# Design review: a minibinder against a CMP/dCMP-type deaminase domain-containing protein

The binder covered a largely hydrophobic surface near the N-terminus of the target, a CMP/dCMP-type deaminase domain-containing protein. This surface comprised one face of a helix edged with charged residues, the neighbouring strands, and a loop carrying a phenylalanine and a proline.

Target sequence: MKYKYALAFLDMAERFGQTSTAERLKVGALLVNHKGFPVAVGCNGTPAGWKHNYCEDPETGFTLPVVRHAERAALDKLRNSSEKAENCIMFISHAPCLNCAIEMVDAGLSEVWYKHPYFKEGVEYREGIDYLKSRGVIVTNPI

Starting binder, 64 residues: DEDDDIDDEEFLKAMIQLLRMLMKNPEAKREFKEYLREILKELGLPDLMPEFDELVEEMEKEEN

The predicted pose of the binder on its target:
């Protein structure tokens, strides 16, 4: 895929993430097949059919355990579709966590693009990125 | 041939497919449509704007 189109897809994933009801961090993910066509999109949020759409505990401000990550939301949409995640490219607005990296490897993704590194208290969390690379997934951060 | 690169026309169709996948909010979909038009300008593809608009109109008729 040409670099300019990959950057555009990454930007689209981030823009879609702005539809998330999460207040702490809005994350978007776009899954594109090897032919360059989108097959799924997701943002972090409550599961389909959940009673409410707020993502943070109103008393603590912490993200509720039921909230799904954008990557998982995108992958879950393929369960009811004829499209498969194998050899697809995931574009994510933020670096994936380890759990999502494991899911992406298990789904058979060949490539991941992310825009924003994830920092907590000044420390970059790279566990997901490192896992993806260790399993042969090509990981690109254009910034 | 190892060239899996999409061309400008295929990229345009990918953008339309992305719009189709937005099911939630008509206002958000309209805003995303305008955002995608700006992406075409930034990529240096203003010649594709009439085709983009035509494909969006066709998509919107299908959705009722």
């Amino acid at each position: 895929m040409k670099y300019k189109y990959a950057l555009a897809f990454l930007d689209m994933a981030e823009r879609f993430g702005q539809t998330s009801t999460a207040e702490r961090l809005k994350v978007g993910a776009l899954l594109v097949n090897h032919k360059g066509f989108p097959v799924a999109v997701g943002c972090n949020g409550t599961p389909a059919g959940w009673k409410h759409n707020y993502c943070e505990d109103p008393e603590t401000g912490f993200t509720l355990p039921v909230v799904r990550h954008a990557e998982r939301a995108a992958l879950d949409k393929l369960r009811n579709s004829s499209e498969k995640a194998e050899n697809c490219i995931m574009f994510i607005s933020h670096a994936p966590c380890l759990n999502c990296a494991i899911e992406m490897v298990d789904a058979g993704l060949s490539e991941v693009w992310y825009k924003h590194p994830y920092f907590k208290e000044g420390v970059e969390y790279r566990e997901g990125i490192d896992y993806l690379k260790s399993r042969g997934v090509i990981v690109t951060n254009p910034i | 041939d190892e060239d899996d690169d999409i061309d400008d026309e295929e990229f345009l169709k990918a953008m339309i497919q992305l719009l189709r996948m937005l099911m939630k909010n008509p206002e958000a979909k309209r805003e995303f449509k305008e955002y995608l038009r700006e992406i075409l300008k930034e990529l240096g593809l203003p010649d594709l704007m009439p085709e983009f608009d035509e494909l969006v109109e066709e998509m919107e008729k299908e959705e009722n």

All complexes here were modelled, and all binding outcomes were predicted from them rather than measured.

At the start, the binder's acidic N-terminal loop lay against target M1, K2 and Y5. Its first helix ran from target Y5, past F9 and M12, to the stretch from P38 to V41, while its second helix met target K4, Y5, D11, M12 and R15. A script chose the mutations, and each variant was built on and compared with the best design so far, called the parent.

## D3A and Y35F

Introduced into the parent, D3A and Y35F produced a predicted gain in binding. In the binder's second helix, Y35 had rested against target D11, M12 and R15, hydrogen bonding to D11 and the backbone of D11 and M12. Phenylalanine gave up those bonds but kept the packing, suggesting that the ring mattered more than its hydroxyl. Binder E42 also came near the like-charged target D11.

Binder loop position 3 made no steady contact before or after, although its contribution could not be separated. Both mutations were carried forward.

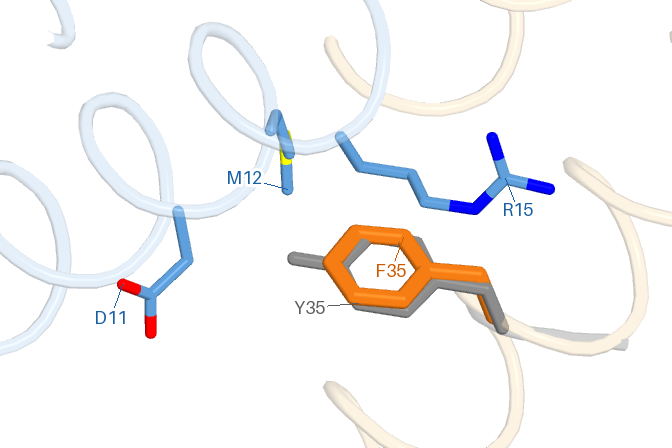
Binder Y35F beside target D11, M12 and R15, with the old side chain in gray, the new one in orange and target residues in blue. Here and below, any dashes link polar atoms that lie close in one sampled model; a bond that most other predictions lack is treated as absent in the text.

## D5Y and A14D

The computed verdict on D5Y with A14D was greatly reduced binding. Binder D5, in the N-terminal loop, had touched target M1 and K2 and hydrogen bonded to the K2 backbone. Binder A14, in the first helix, had nestled against target F9 and P38.

The variant could not be placed reliably on the target, so its contacts were unknown. Burying a carboxylate among nonpolar rings was a plausible cost, but D5Y may have contributed. The parent was kept.

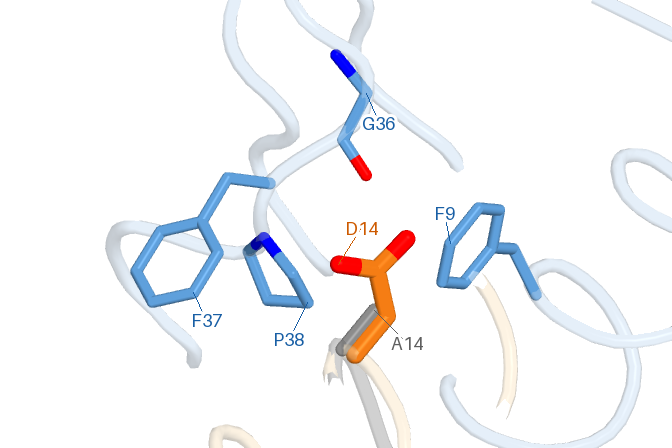
Binder A14D with target F9, G36, F37 and P38.

## D8P and F32Q

Versus the parent, the D8P and F32Q variant was predicted to be much the weaker binder. At the start of the first helix, binder D8 had hydrogen bonded to target Y5 through both backbone and side chain. In the second helix, binder F32 had covered target M12, R15 and F16.

No trustworthy arrangement emerged for the variant, and it was dropped. Proline lacks both a backbone NH and a carboxylate, and glutamine replaces an aromatic face with a polar amide, so either could have been responsible.

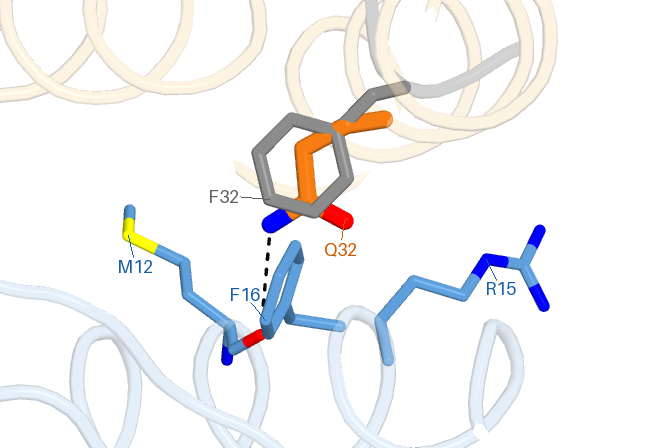
Binder F32Q with target M12, R15 and F16.

## L22V and F35M

With L22V and F35M, the binder was expected to bind less tightly. Valine at binder position 22, in the loop between the helices, still reached target F16. Binder M35, however, held only target R15, losing the ring's contacts with D11 and M12. Binder I39 picked up target M12, apparently without making up the difference. The contacts pointed toward the missing ring, though the smaller valine could also have mattered. Neither was retained.

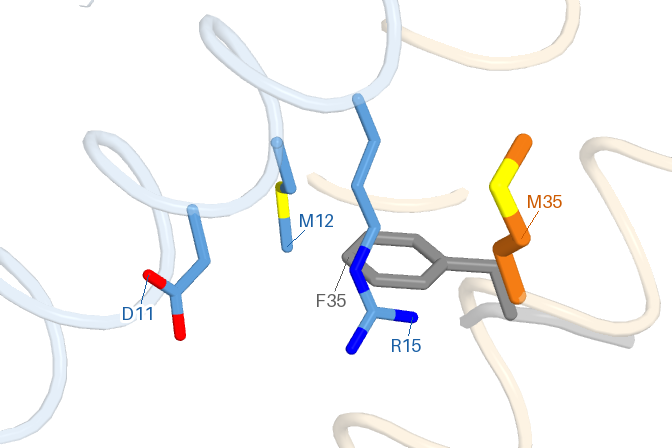
Binder F35M with target D11, M12 and R15.

## D7L and D8N

For the D7L and D8N variant, expected binding was far weaker than the parent's. Binder D7, just before the first helix, had only grazed target Y5, whereas binder D8 had hydrogen bonded to it. The variant's placement was too uncertain to show new contacts. Removing negative charge near target K2 and K4 might have weakened electrostatic attraction, and aspartates also tend to stabilize the start of a helix. The parent stood.

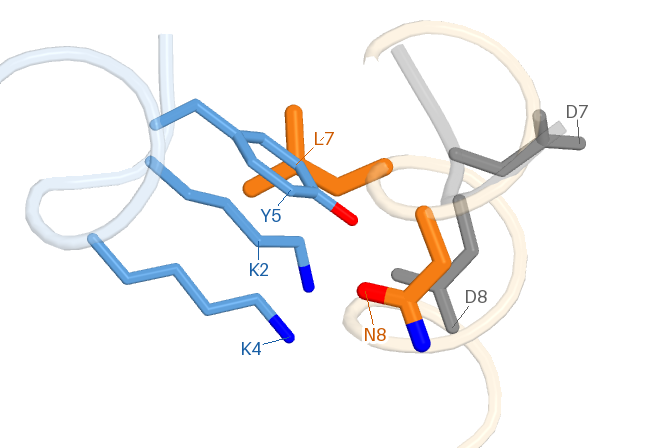
Binder D7L and D8N, with the variant laid onto the parent's pose, near target K2, K4 and Y5.

## A14D and L43V

Introduced into the parent, A14D and L43V produced a large loss in predicted binding. Binder D14 stayed against target F9 and P38, placing a charge in nonpolar surroundings. In the second helix, binder V43 still touched target Y5 but exchanged packing on target K4 for a backbone hydrogen bond. Binder D8 lost its backbone bond to target Y5.

The pair was discarded. This second poor result with A14D was consistent with a penalty for burying aspartate, although neither variant isolated it.

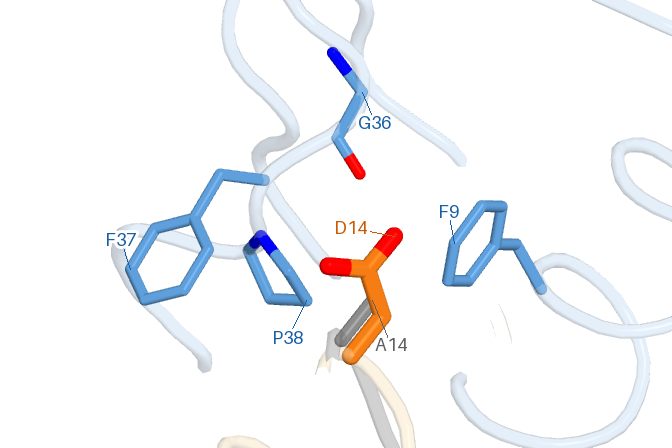
Binder A14D among target F9, G36, F37 and P38.

## E10K and K13F

The modelled verdict on E10K with K13F was essentially unchanged binding. Both positions lay in the binder's first helix, at the interface margin. Binder K10 brushed target K35 where glutamate had made no lasting contact, and binder F13 lost the lysine's faint touch on target F37. Binder I6 gained contact with target F9. Such peripheral sites seemed tolerant of quite different chemistry, and the parent was kept.

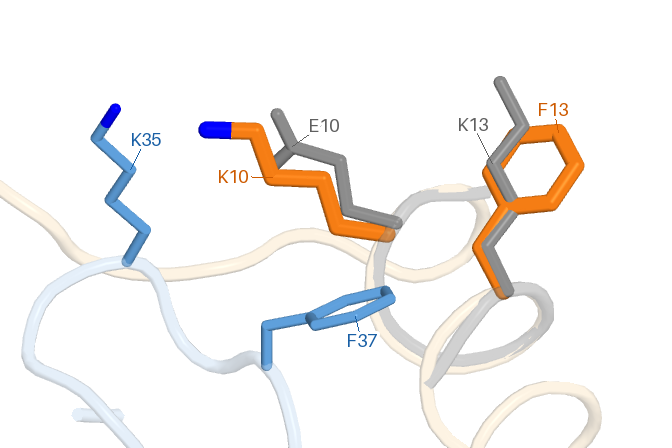
Binder E10K and K13F with target K35 and F37.

## D5N and D8P

Versus the parent, the D5N and D8P variant was predicted to be the weaker binder. Binder N5 let go of target M1 and K2, and binder P8 merely skimmed target Y5, without the former hydrogen bonds. Binder L18 also lost target L30. Both mutations removed acidic groups near the target's lysine-rich N-terminus, which plausibly loosened that end of the interface. Neither went forward.

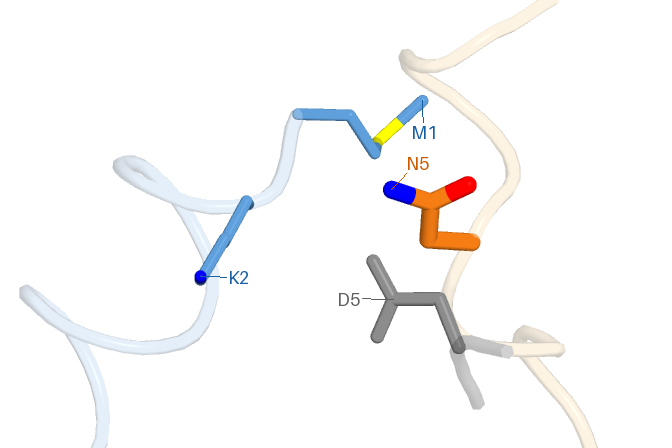
Binder D5N with target M1 and K2.

## Q17D and M21G

With Q17D and M21G, the binder was expected to bind far less tightly. Late in the first helix, binder Q17 had leaned on target P38, and binder M21 had stretched across target P38, V39, A40 and V41. Neither replacement held a contact.

Packing shifted nearby: binder I6 and A14 gained target F37 and binder L22 gained target V41, but binder A14 lost target F9 and binder L18 lost target M12 and L30. Glycine offers no side chain to cover the strand, and both replacements favor helices poorly, which probably compounded the damage. The parent remained.

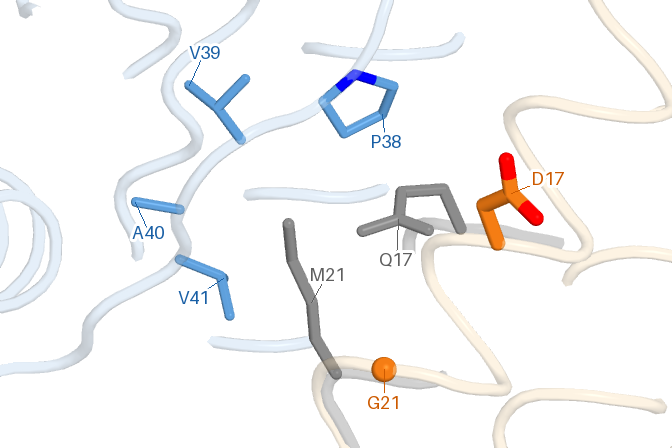
Binder M21G and Q17D with target P38, V39, A40 and V41.

## F11W and L18M

For the F11W and L18M variant, computed binding was much weaker than the parent's. In the first helix, binder W11 met the same target residues as phenylalanine had: Y5, A8, F9 and M12. Binder M18 kept target M12, L30 and P38 but lost V41.

Binder A14 moved from target F9 and P38 to F37, and binder Q17 came off target P38. The bulkier indole may have displaced the helix, or methionine may have fitted less well than leucine. Both were set aside.

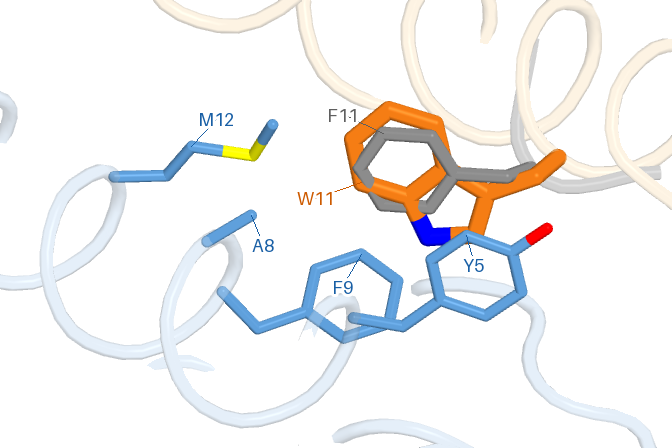
Binder F11W with target Y5, A8, F9 and M12.

## E31K and F35I

Introduced into the parent, E31K and F35I produced a steep predicted loss in binding. Binder E31, in the second helix, had formed a salt bridge with target R15, which the positively charged lysine could not replace. Binder I35 kept only target R15, as methionine had earlier, and binder I39 again met target M12. Binder A14 gained target F37, while binder L18 lost target L30.

Losing the charge pair and the ring together probably explained the size of the drop. The variant was not kept.

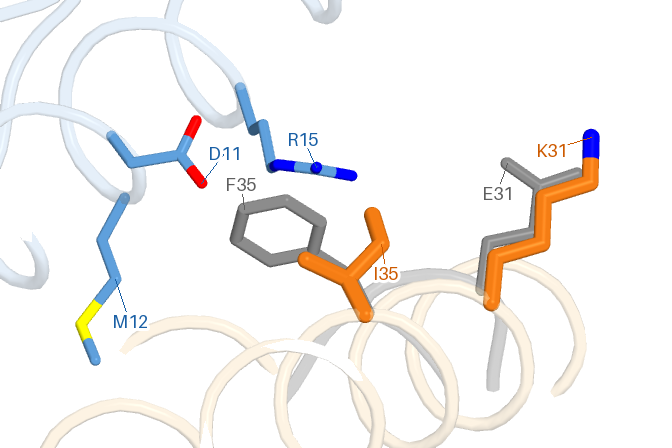
Binder F35I and E31K with target D11, M12 and R15.

## E2S and L18F

The predicted verdict on E2S with L18F was greatly improved binding. Binder position 2, in the N-terminal loop, had no stable contact in either form. Binder L18 had touched target M12, L30, P38 and V41, whereas F18 touched M12 and V41. Binder F32 gained target T19, and binder F11 and M15 lost target M12.

These contacts did not readily explain the gain. A broad, rigid ring may have filled the space between the target's helix and strands better than leucine or methionine, but E2S was not tested alone. This variant became the parent.

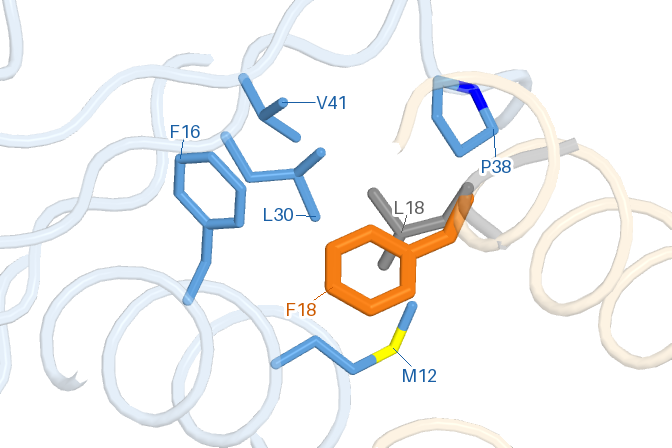
Binder L18F with target M12, F16, L30, P38 and V41.

## I6M and A28I

Versus the parent, the I6M and A28I variant was modelled as the stronger binder. In the N-terminal loop, binder I6 had contacted target Y5, and the longer methionine reached target G36 and F37 as well. Binder K13 and A14 also settled against target F37, and binder D7 gained a backbone hydrogen bond to target Y5, while binder A14 and Q17 lost packing on target P38.

Better coverage of target F37 was a plausible explanation. Binder position 28, in the second helix, made no steady contact either way, though an indirect effect remained possible. Both mutations were carried forward.

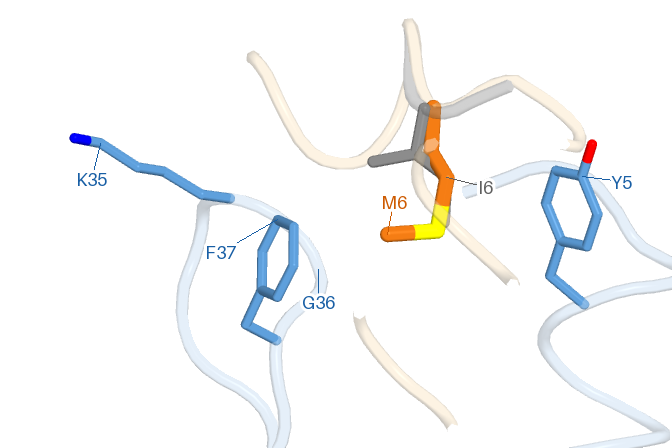
Binder I6M with target Y5, K35, G36 and F37.

## D8P and L36N

With D8P and L36N, the binder was expected to bind less tightly. In this parent, binder D8 had formed a salt bridge with target K4 as well as hydrogen bonds to target Y5. Proline left only a glancing contact with Y5, and binder D7 lost its bond there too. In the second helix, binder N36 scarcely reached target M12, against which leucine had packed.

Binder M6 gained a backbone bond to target K2, and binder I39 and L43 met target M12 and Y5, respectively. These apparently did not compensate, and the parent was retained.

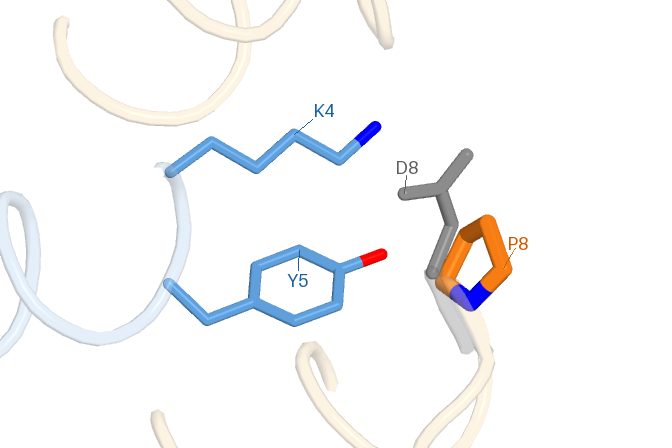
Binder D8P with target K4 and Y5.

## Q17K and M21Y

For the Q17K and M21Y variant, expected binding was weaker than the parent's. Binder K17 kept the hydrogen bond to the target P38 backbone, but its packing moved from target F37 to P38. Binder Y21 preserved methionine's contacts from target P38 to V41 and added a bond to the V39 backbone.

Binder M6 gained target F9, but both it and binder K13 lost target F37. Uncovering that ring may have outweighed the added hydrogen bond. Neither mutation was adopted.

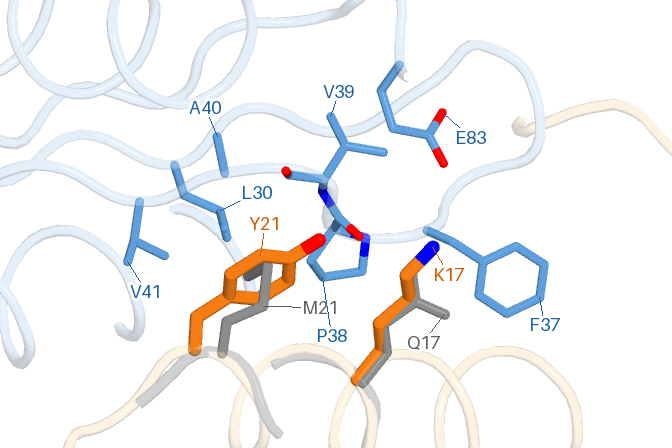
Binder M21Y and Q17K with target L30, F37, P38, V39, A40, V41 and E83.

## E10S and F11L

Introduced into the parent, E10S and F11L produced no appreciable net change in predicted binding. Binder S10 lost a faint contact with target F37, and binder L11 kept target Y5 but no longer reached A8 or F9. Binder M6 and K13 came off target F37, and binder D7 lost its bond to target Y5.

Neighbours may have compensated, since binder M6, A14 and M15 gained target F9, P38 and M12, respectively. The parent stayed in place.

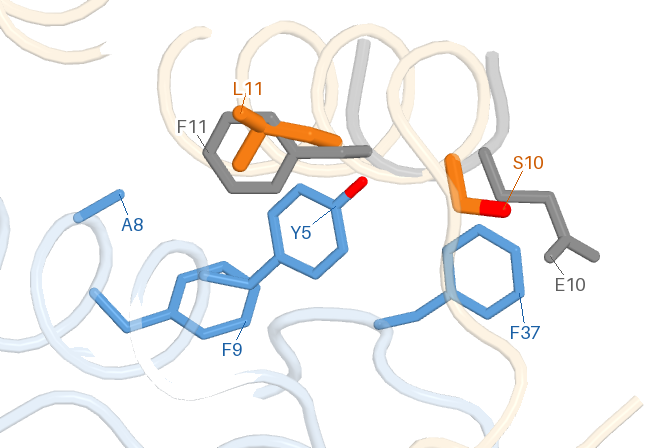
Binder F11L and E10S with target Y5, A8, F9 and F37.

## The final design and what the predictions favored

The best design carried E2S, D3A, I6M, L18F, A28I and Y35F. Its interface was modelled with confidence, and it was predicted to bind far better than the starting binder.

Final sequence: DSADDMDDEEFLKAMIQFLRMLMKNPEIKREFKEFLREILKELGLPDLMPEFDELVEEMEKEEN

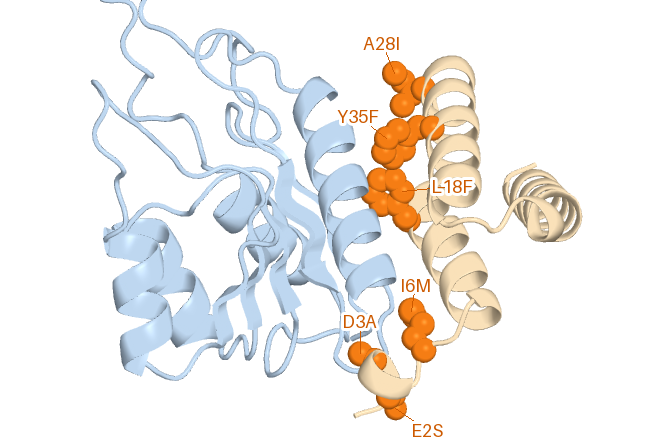
The whole final complex, with the target in pale blue, the binder in pale orange and side chains that differ from the start as orange spheres.

Because mutations came in pairs, preferences at single positions remained inferences. The predictions favored a hydrophobic, aromatic core: binder F18 between target M12 and the strands, binder F32 over target R15, F16 and T19, and binder F35 across target D11, M12 and R15, supported by leucines at binder positions 22 and 36. Toward the target's loop and strand, they favored methionine at binder positions 6 and 21, a small nonpolar residue at 14 and glutamine at 17, together covering target G36 to V41.

At the rim, they favored acidic binder residues, especially D8 facing target K4 and Y5, and E31 facing target R15. Binder positions 10 and 13 appeared permissive, and position 11 accepted leucine as well as phenylalanine.

The binder changes to avoid, as judged by the predictions, were aspartate at 14, glycine or tyrosine at 21, tryptophan at 11, polar replacements at 32 or 36, loss of the ring at 35, and removal of the acidic groups facing the target's lysines and arginine.